The target is a bacterial DUF2188 domain-containing protein.

Target sequence: MSKQGQHVVPSERGWSVRKAGSSRASSNHATQQEAIAAATTLARNQRTELYIHGRDGRIRERNSYGNDPHPPKG

Starting nanobody, numbered sequentially: QLQLVESGGGLVQAGGSMRLSCAASGSSDDDSMGWHRQAPGKQRELVAAIFYDAPNYDDSVKGRFTISRDNTKNTVYLQMNSLKVEDTAVYYCARIVHTGDGDEAYWGQGTQVTVSS

Predicted structure:
């Protein structure tokens, strides 16, 4: 995983956005869609990776905004 | 080698408590860890998972079960309170290792939890 990547993870009360290597959430959201929107903005601005987790911890979606642009996954 | 060692299962009366432990070897703080269970005749289902300090739970166990992680020991715990007969299952520790191309899931061998009425 990218050292500066952004993670959208499920949490007890919704969904959180976390920066790679940080044990604390950057923001908390009631829905996954809201968390994805916030994390996408961060990942685009930081030109890094976005990782979207399922409840079991598997990464369901990976989007790159780094040096090798890739189409975002839906 | 990635290995997961569960402990703490056994027999308990309904309303009782039990704590499961799962120690992982050679792991990274960036992995997701969790617990799944499989009751007789049913498919394995997610009970709880944790990424860093972000836990999440299946609705059937919310308020009764607590997942926690001790990164200094690379260990995840499941505290189970107010146990019910329907919690009877084999409980599996899971570790999701994130690779460049995808995820790899590693499973423990399972520990039996039996809740008697």
């Amino acid at each position: 995983m990218s050292k500066q990547g952004q993670h959208v993870v499920p949490s007890e009360r919704g969904w959180s956005v976390r920066k790679a290597g940080s044990s604390r959430a950057s923001s908390n959201h009631a829905t996954q869609q809201e968390a994805i929107a916030a994390a996408t903005t961060l990942a685009r601005n930081q030109r890094t990776e976005l990782y979207i987790h399922g409840r079991d911890g598997r990464i369901r979606e990976r989007n790159s905004y780094g040096n090798d642009p890739h189409p975002p996954k839906g | 080698q990635l290995q997961l060692v569960e402990s703490g299962g056994g027999l308990v009366q309904a309303g009782g408590s039990m704590r499961l432990s799962c120690a992982a070897s050679g792991s990274s703080d960036d992995d997701s860890m969790g617990w799944h269970r499989q009751a007789p005749g049913k498919q394995r289902e997610l009970v709880a998972a944790i990424f860093y300090d972000a836990p999440n739970y299946d609705d059937s166990v919310k308020g009764r079960f607590t997942i926690s992680r001790d990164n200094t020991k690379n260990t995840v715990y499941l505290q189970m309170n107010s146990l019910k007969v329907e919690d009877t299952a084999v409980y599996y520790c899971a570790r999701i290792v994130h690779t460049g191309d995808g995820d790899e899931a590693y499973w423990g061998q399972g520990t039996q939890v039996t809740v008697s009425s």

All structures and binding effects here are computed, not measured in a laboratory.

## Candidate 1

The binder's Ala54 (CDR2) grazes target Val9, Pro10 and Arg18, while its Ile96 (CDR3) rests against target Gly57 and Arg58. Does A54V+I96S bind more tightly than the starting template?

Prediction: No, far less tightly. No reliable bound arrangement emerges. Crowding at 54 or lost packing at 96 could be responsible.

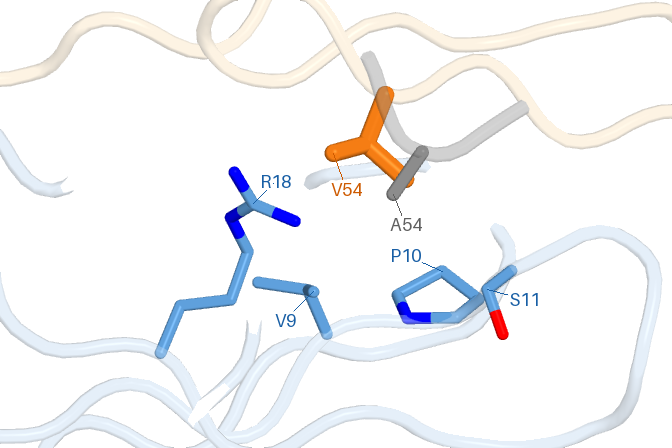
A54V is shown with the old side chain gray, the new one orange, and target Val9, Pro10, Ser11 and Arg18 blue. Dashes in these pictures mark polar contacts in a single prediction; the description keeps to bonds found in a majority of the models.

## Candidate 2

The binder's Pro55 (CDR2) shares a backbone hydrogen bond with target Glu12. Assume P55A is introduced. Does binding drop?

Prediction: No, it rises, and this becomes the template. Alanine keeps the bond, and binder His98 gains one to the backbone of target Gly57. Removing proline's ring may let the loop settle more comfortably.

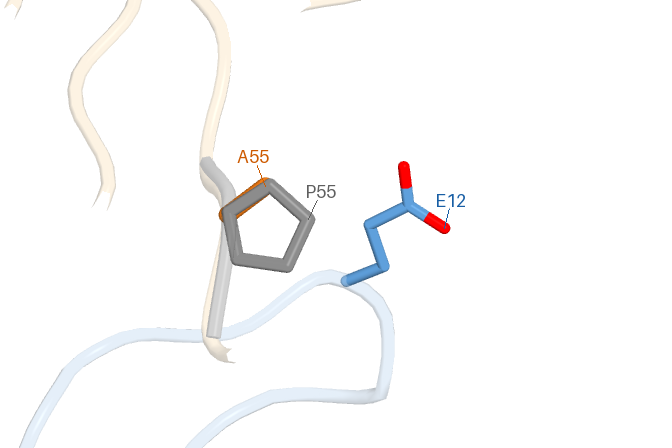
P55A is shown beside target Glu12.

## Candidate 3

The binder's Phe51 (CDR2) lies against target His7, Val9, Arg18 and His53, all in strands. What is the call on F51Y: keep, cut or indifferent?

Prediction: Keep; binding improves, making this the template. Tyrosine retains these contacts except His7, and binder His98 leaves target Met1. The added hydroxyl shows no hydrogen bond, so the contacts leave the gain unexplained.

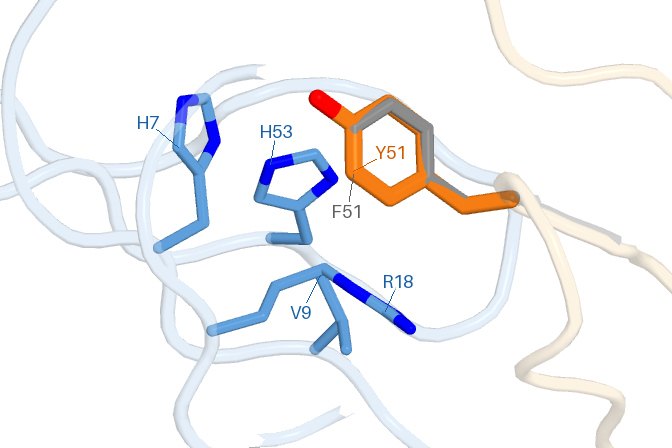
F51Y is shown with target His7, Val9, Arg18 and His53.

## Candidate 4

The binder's Asp53 (CDR2) forms a salt bridge with target Arg18. Does the D53W variant lose affinity?

Prediction: Yes, a great deal. Tryptophan touches target Arg18, Ser22 and Ser23, while binder Ala49, Tyr51 and Tyr52 each lose a contact. The added packing and new CDR1 contacts probably cannot offset the missing charge pair and disturbed neighbors.

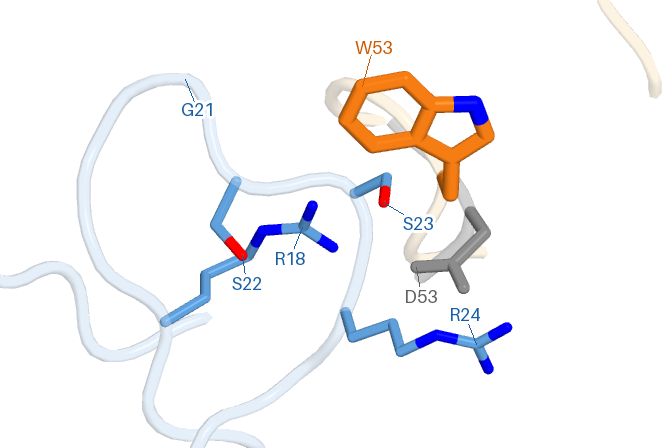
D53W is shown with target Arg18 and Gly21 through Arg24.

## Candidate 5

The backbone of binder Thr99 (CDR3) hydrogen-bonds to target Arg62. Does T99N bind more tightly or more loosely than the template?

Prediction: Neither; it binds about as well, and the template stays. Asparagine only brushes target Met1. Binder Gly100 takes over the backbone bond, which may compensate, while binder Asp103 trades its salt bridge with target Arg62 for contact with Arg58.

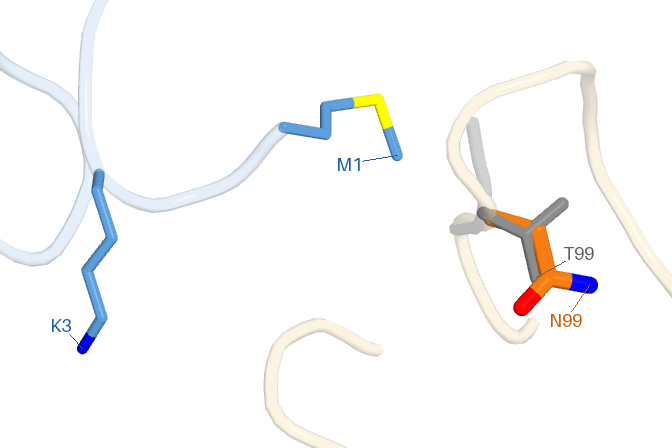
T99N is shown with target Met1 and Lys3.

## Candidate 6

The binder's Tyr51 sits against target Val9, Arg18 and His53. Does Y51Q bind more tightly than the template?

Prediction: No, far less tightly. Glutamine hydrogen-bonds to target His53, but the ring's packing disappears, the binder shifts, and its Ser32, Ala49 and Tyr52 lose contacts. The ring likely helps seat the whole interface.

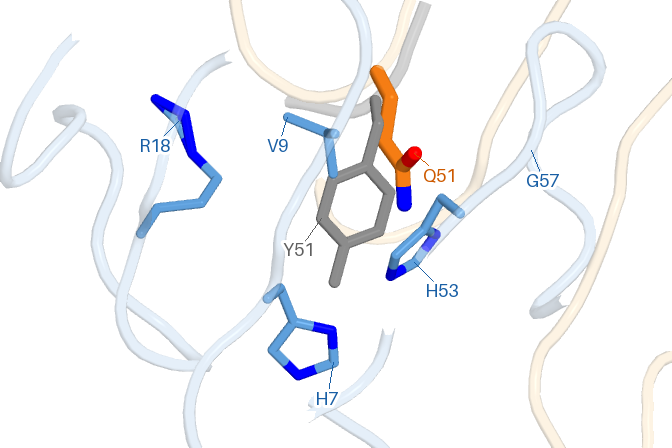
Y51Q is shown with target His7, Val9, Arg18, His53 and Gly57.

## Candidate 7

Assume Y51W replaces that same binder tyrosine over target Val9, Arg18 and His53. Does binding drop?

Prediction: Yes, it drops. Tryptophan keeps those partners and adds target His7, so lost contact is not the explanation. The site may fit a single aromatic ring better than a larger fused pair.

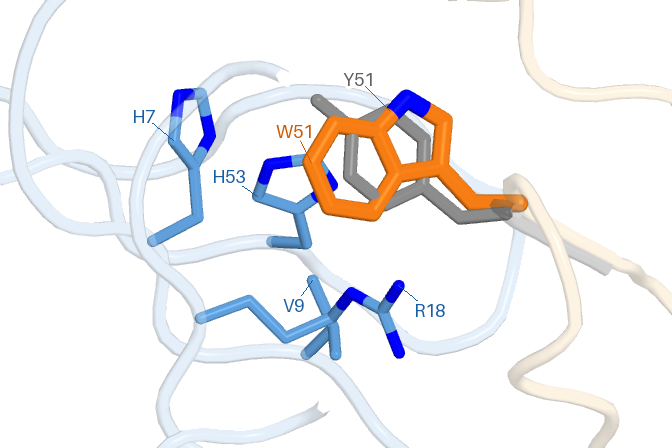
Y51W is shown with target His7, Val9, Arg18 and His53.

## Candidate 8

The binder's Asp58 (CDR2) just reaches target Arg55. What is the call on D58E: keep, cut or indifferent?

Prediction: Indifferent; binding is flat, and the template stays. Glutamate finds no lasting partner, and binder Asn56 loses its packing against target Arg55. Position 58 seems too peripheral for the extra length to matter.

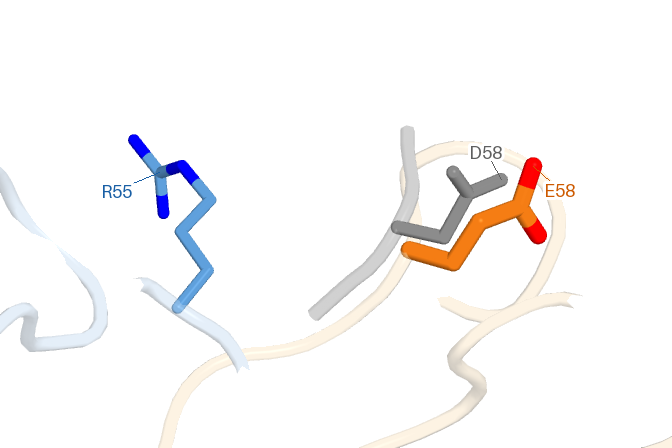
D58E is shown beside target Arg55.

## Candidate 9

The binder's Asp29 (CDR1) has no stable target contact, and its Ala54 skims target Val9, Pro10, Ser11 and Arg18. Does D29L+A54I lose affinity?

Prediction: Yes, the loss is large. Leucine stays unengaged, while isoleucine presses against target Val9, Ser11, Ser16 and Arg18. Binder Asn56 and His98 lose contacts, though Ser32 gains a hydrogen bond. Crowding at 54 is plausible, but neither swap is tested alone.

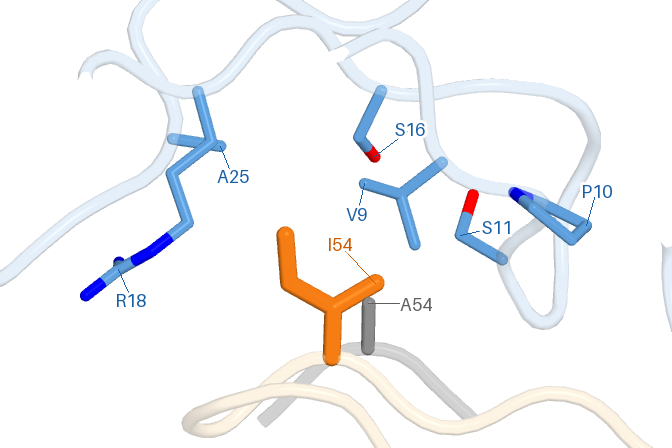
A54I is shown with target Val9, Pro10, Ser11, Ser16, Arg18 and Ala25.

## Candidate 10

The binder's His98 (CDR3) touches target His53 and Ile59 and hydrogen-bonds to the Gly57 backbone. Would you expect H98Y to bind more tightly or more loosely than the template?

Prediction: More loosely. Tyrosine keeps those contacts and adds a hydrogen bond to target His53. However, binder Thr99 and Asp103 release target Arg62, with Asp103 pairing with target Arg58 instead. The larger ring may push CDR3 out of position.

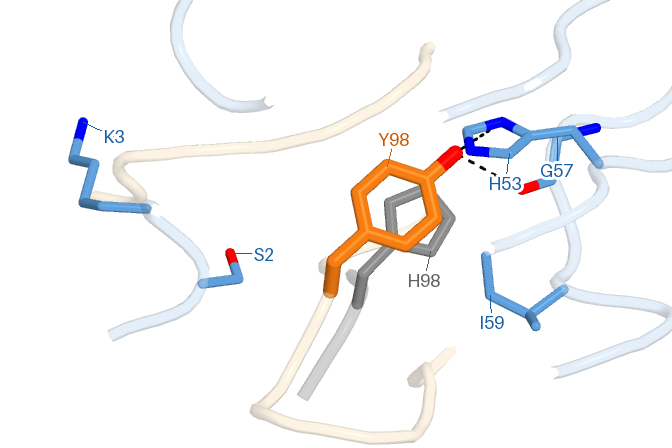
H98Y is shown with target Ser2, Lys3, His53, Gly57 and Ile59.

## Candidate 11

The binder's Ser32 (CDR1) nestles against target Gly57. Does S32Y bind more tightly than the template?

Prediction: No, far less tightly. Tyrosine touches target Gly57 and His53, hydrogen-bonding to the latter, but binder Ala49, Asn56 and Thr99 lose contacts. Its bulk probably wedges the surfaces apart, outweighing gains elsewhere.

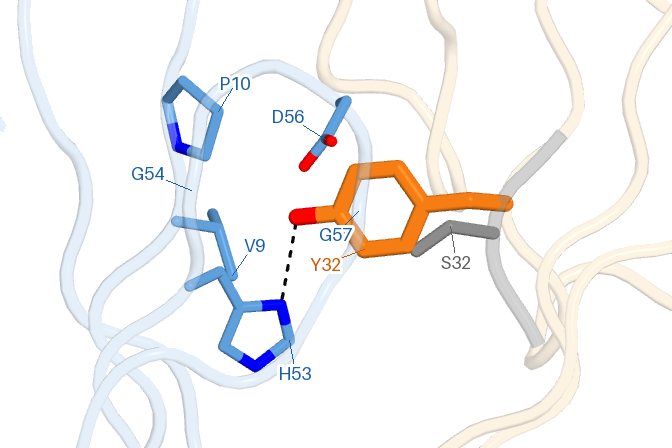
S32Y is shown with target Val9, Pro10, His53, Gly54, Asp56 and Gly57.

## Candidate 12

In the binder's CDR3, Glu104 has no regular target partner and Ala105 lightly touches target Arg58. Assume E104Y+A105V is introduced. Does binding drop?

Prediction: No, it rises, and both swaps enter the template. Valine packs against target Arg58, while tyrosine remains unengaged. Binder Ser32 replaces His98 in bonding to the target's Gly57 backbone, and binder Asn56 loses some contact with target Arg55. Valine's larger nonpolar surface may help, but the swaps' contributions cannot be separated.

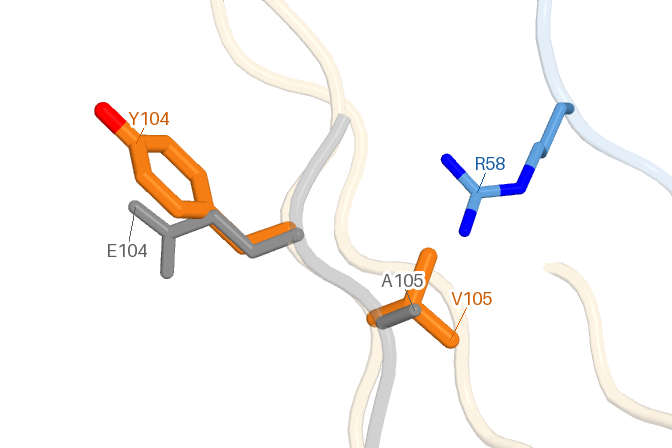
E104Y+A105V is shown beside target Arg58.

## Candidate 13

The binder's Ala55 bonds backbone to backbone with target Glu12. What is the call on A55N: keep, cut or indifferent?

Prediction: Cut; binding worsens. The bond survives and contacts appear with target Ser2 and Lys3, but binder Tyr51 loses target His7, which it touches in this template. The cause is unclear; compact alanine may suit the loop better than asparagine or proline.

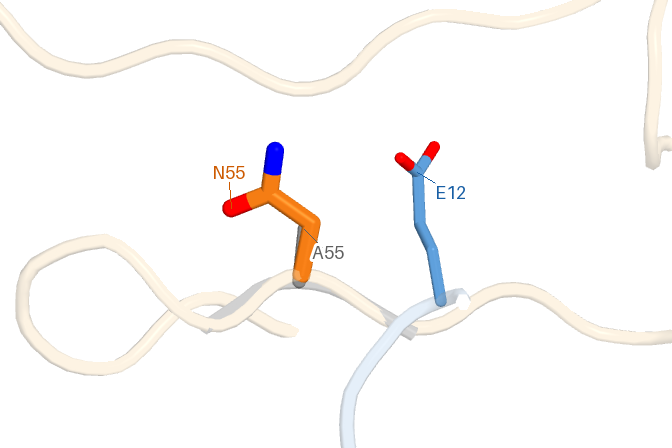
A55N is shown beside target Glu12.

## Candidate 14

The binder's Ala54 makes only glancing contact with target Val9, Pro10, Ser11 and Arg18. Does A54W lose affinity?

Prediction: Yes, a great deal, and no dependable complex emerges. This lone swap suggests there is little room at 54, consistent with the paired swaps that put valine or isoleucine there.

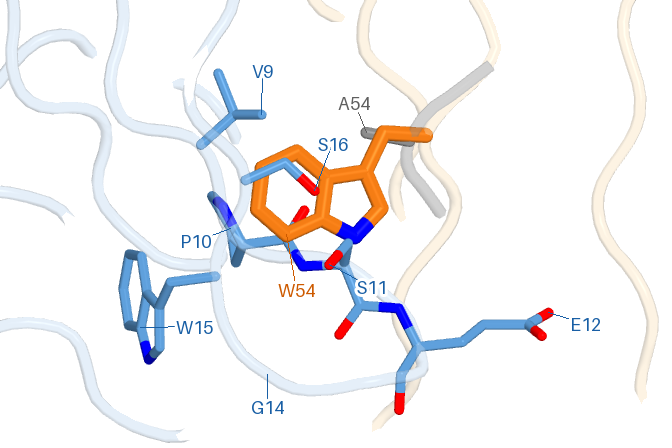
A54W is overlaid on the template's pose with target Val9 through Glu12 and Gly14 through Ser16.

## Candidate 15

The binder's Ser32 touches and hydrogen-bonds to target Gly57, and its Tyr51 covers target His7, Val9, Arg18 and His53. Does S32D+Y51A bind more tightly or more loosely than the template?

Prediction: Far more loosely, and the binder cannot be placed with confidence. Losing the ring probably hurts, as with Y51Q, and a negative charge near target Asp56 might too. Their shares are unknown.

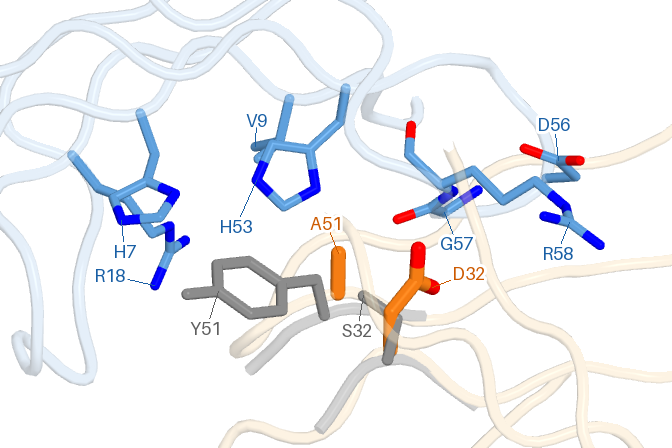
S32D+Y51A is overlaid on the template's pose with target His7, Val9, Arg18, His53 and Asp56 through Arg58.

## Candidate 16

The binder's Asp58 still only grazes target Arg55. Does D58L bind more tightly than the template?

Prediction: No, about as tightly, so the template stays. Leucine makes no persistent contact. Binder Tyr57 loses its backbone bond to target Arg55, while binder His98 gains contacts with target Met1 and His53. As with D58E, this side chain seems to matter little.

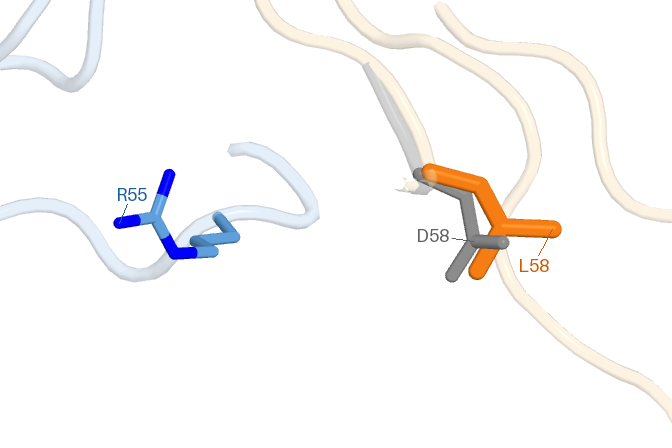
D58L is shown beside target Arg55.

## What the predictions favor

The best design carries F51Y+P55A+E104Y+A105V and is predicted to bind far better than the start.

Final sequence: QLQLVESGGGLVQAGGSMRLSCAASGSSDDDSMGWHRQAPGKQRELVAAIYYDAANYDDSVKGRFTISRDNTKNTVYLQMNSLKVEDTAVYYCARIVHTGDGDYVYWGQGTQVTVSS

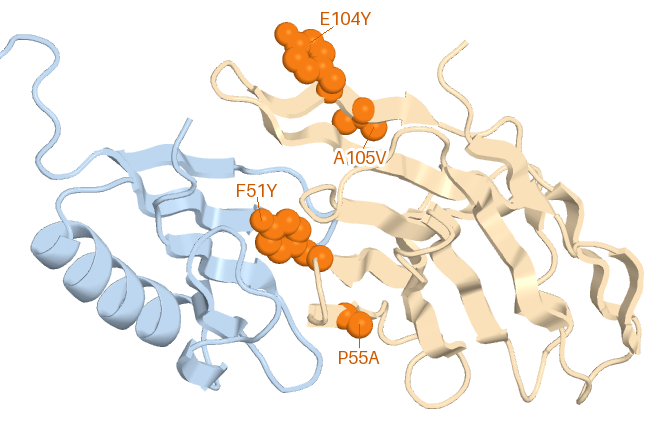
The final complex shows the target pale blue, the binder pale orange and the swapped side chains as orange spheres.

The predictions favor a single aromatic ring at binder position 51, preferably tyrosine, over target His7, Val9, Arg18 and His53. Nearby, they favor aspartate at 53 to pair with target Arg18, and alanine at 54 and 55.

The target's loop from Arg55 to Ile59 meets binder Ser32, Leu46, Ala49, Asn56, Tyr57, Ile96 and His98, while binder Thr99 and Asp103 hold target Arg62. Binder Val105 adds packing on target Arg58 and is favored together with Tyr104. Binder position 58 tolerates both acidic and nonpolar side chains.

The predictions argue against bulk at binder positions 32, 54 and 98, removing the ring at 51 or enlarging it to tryptophan, and trading the salt bridge at 53 for packing. On this target, a side chain that adds contacts of its own often costs its neighbors theirs.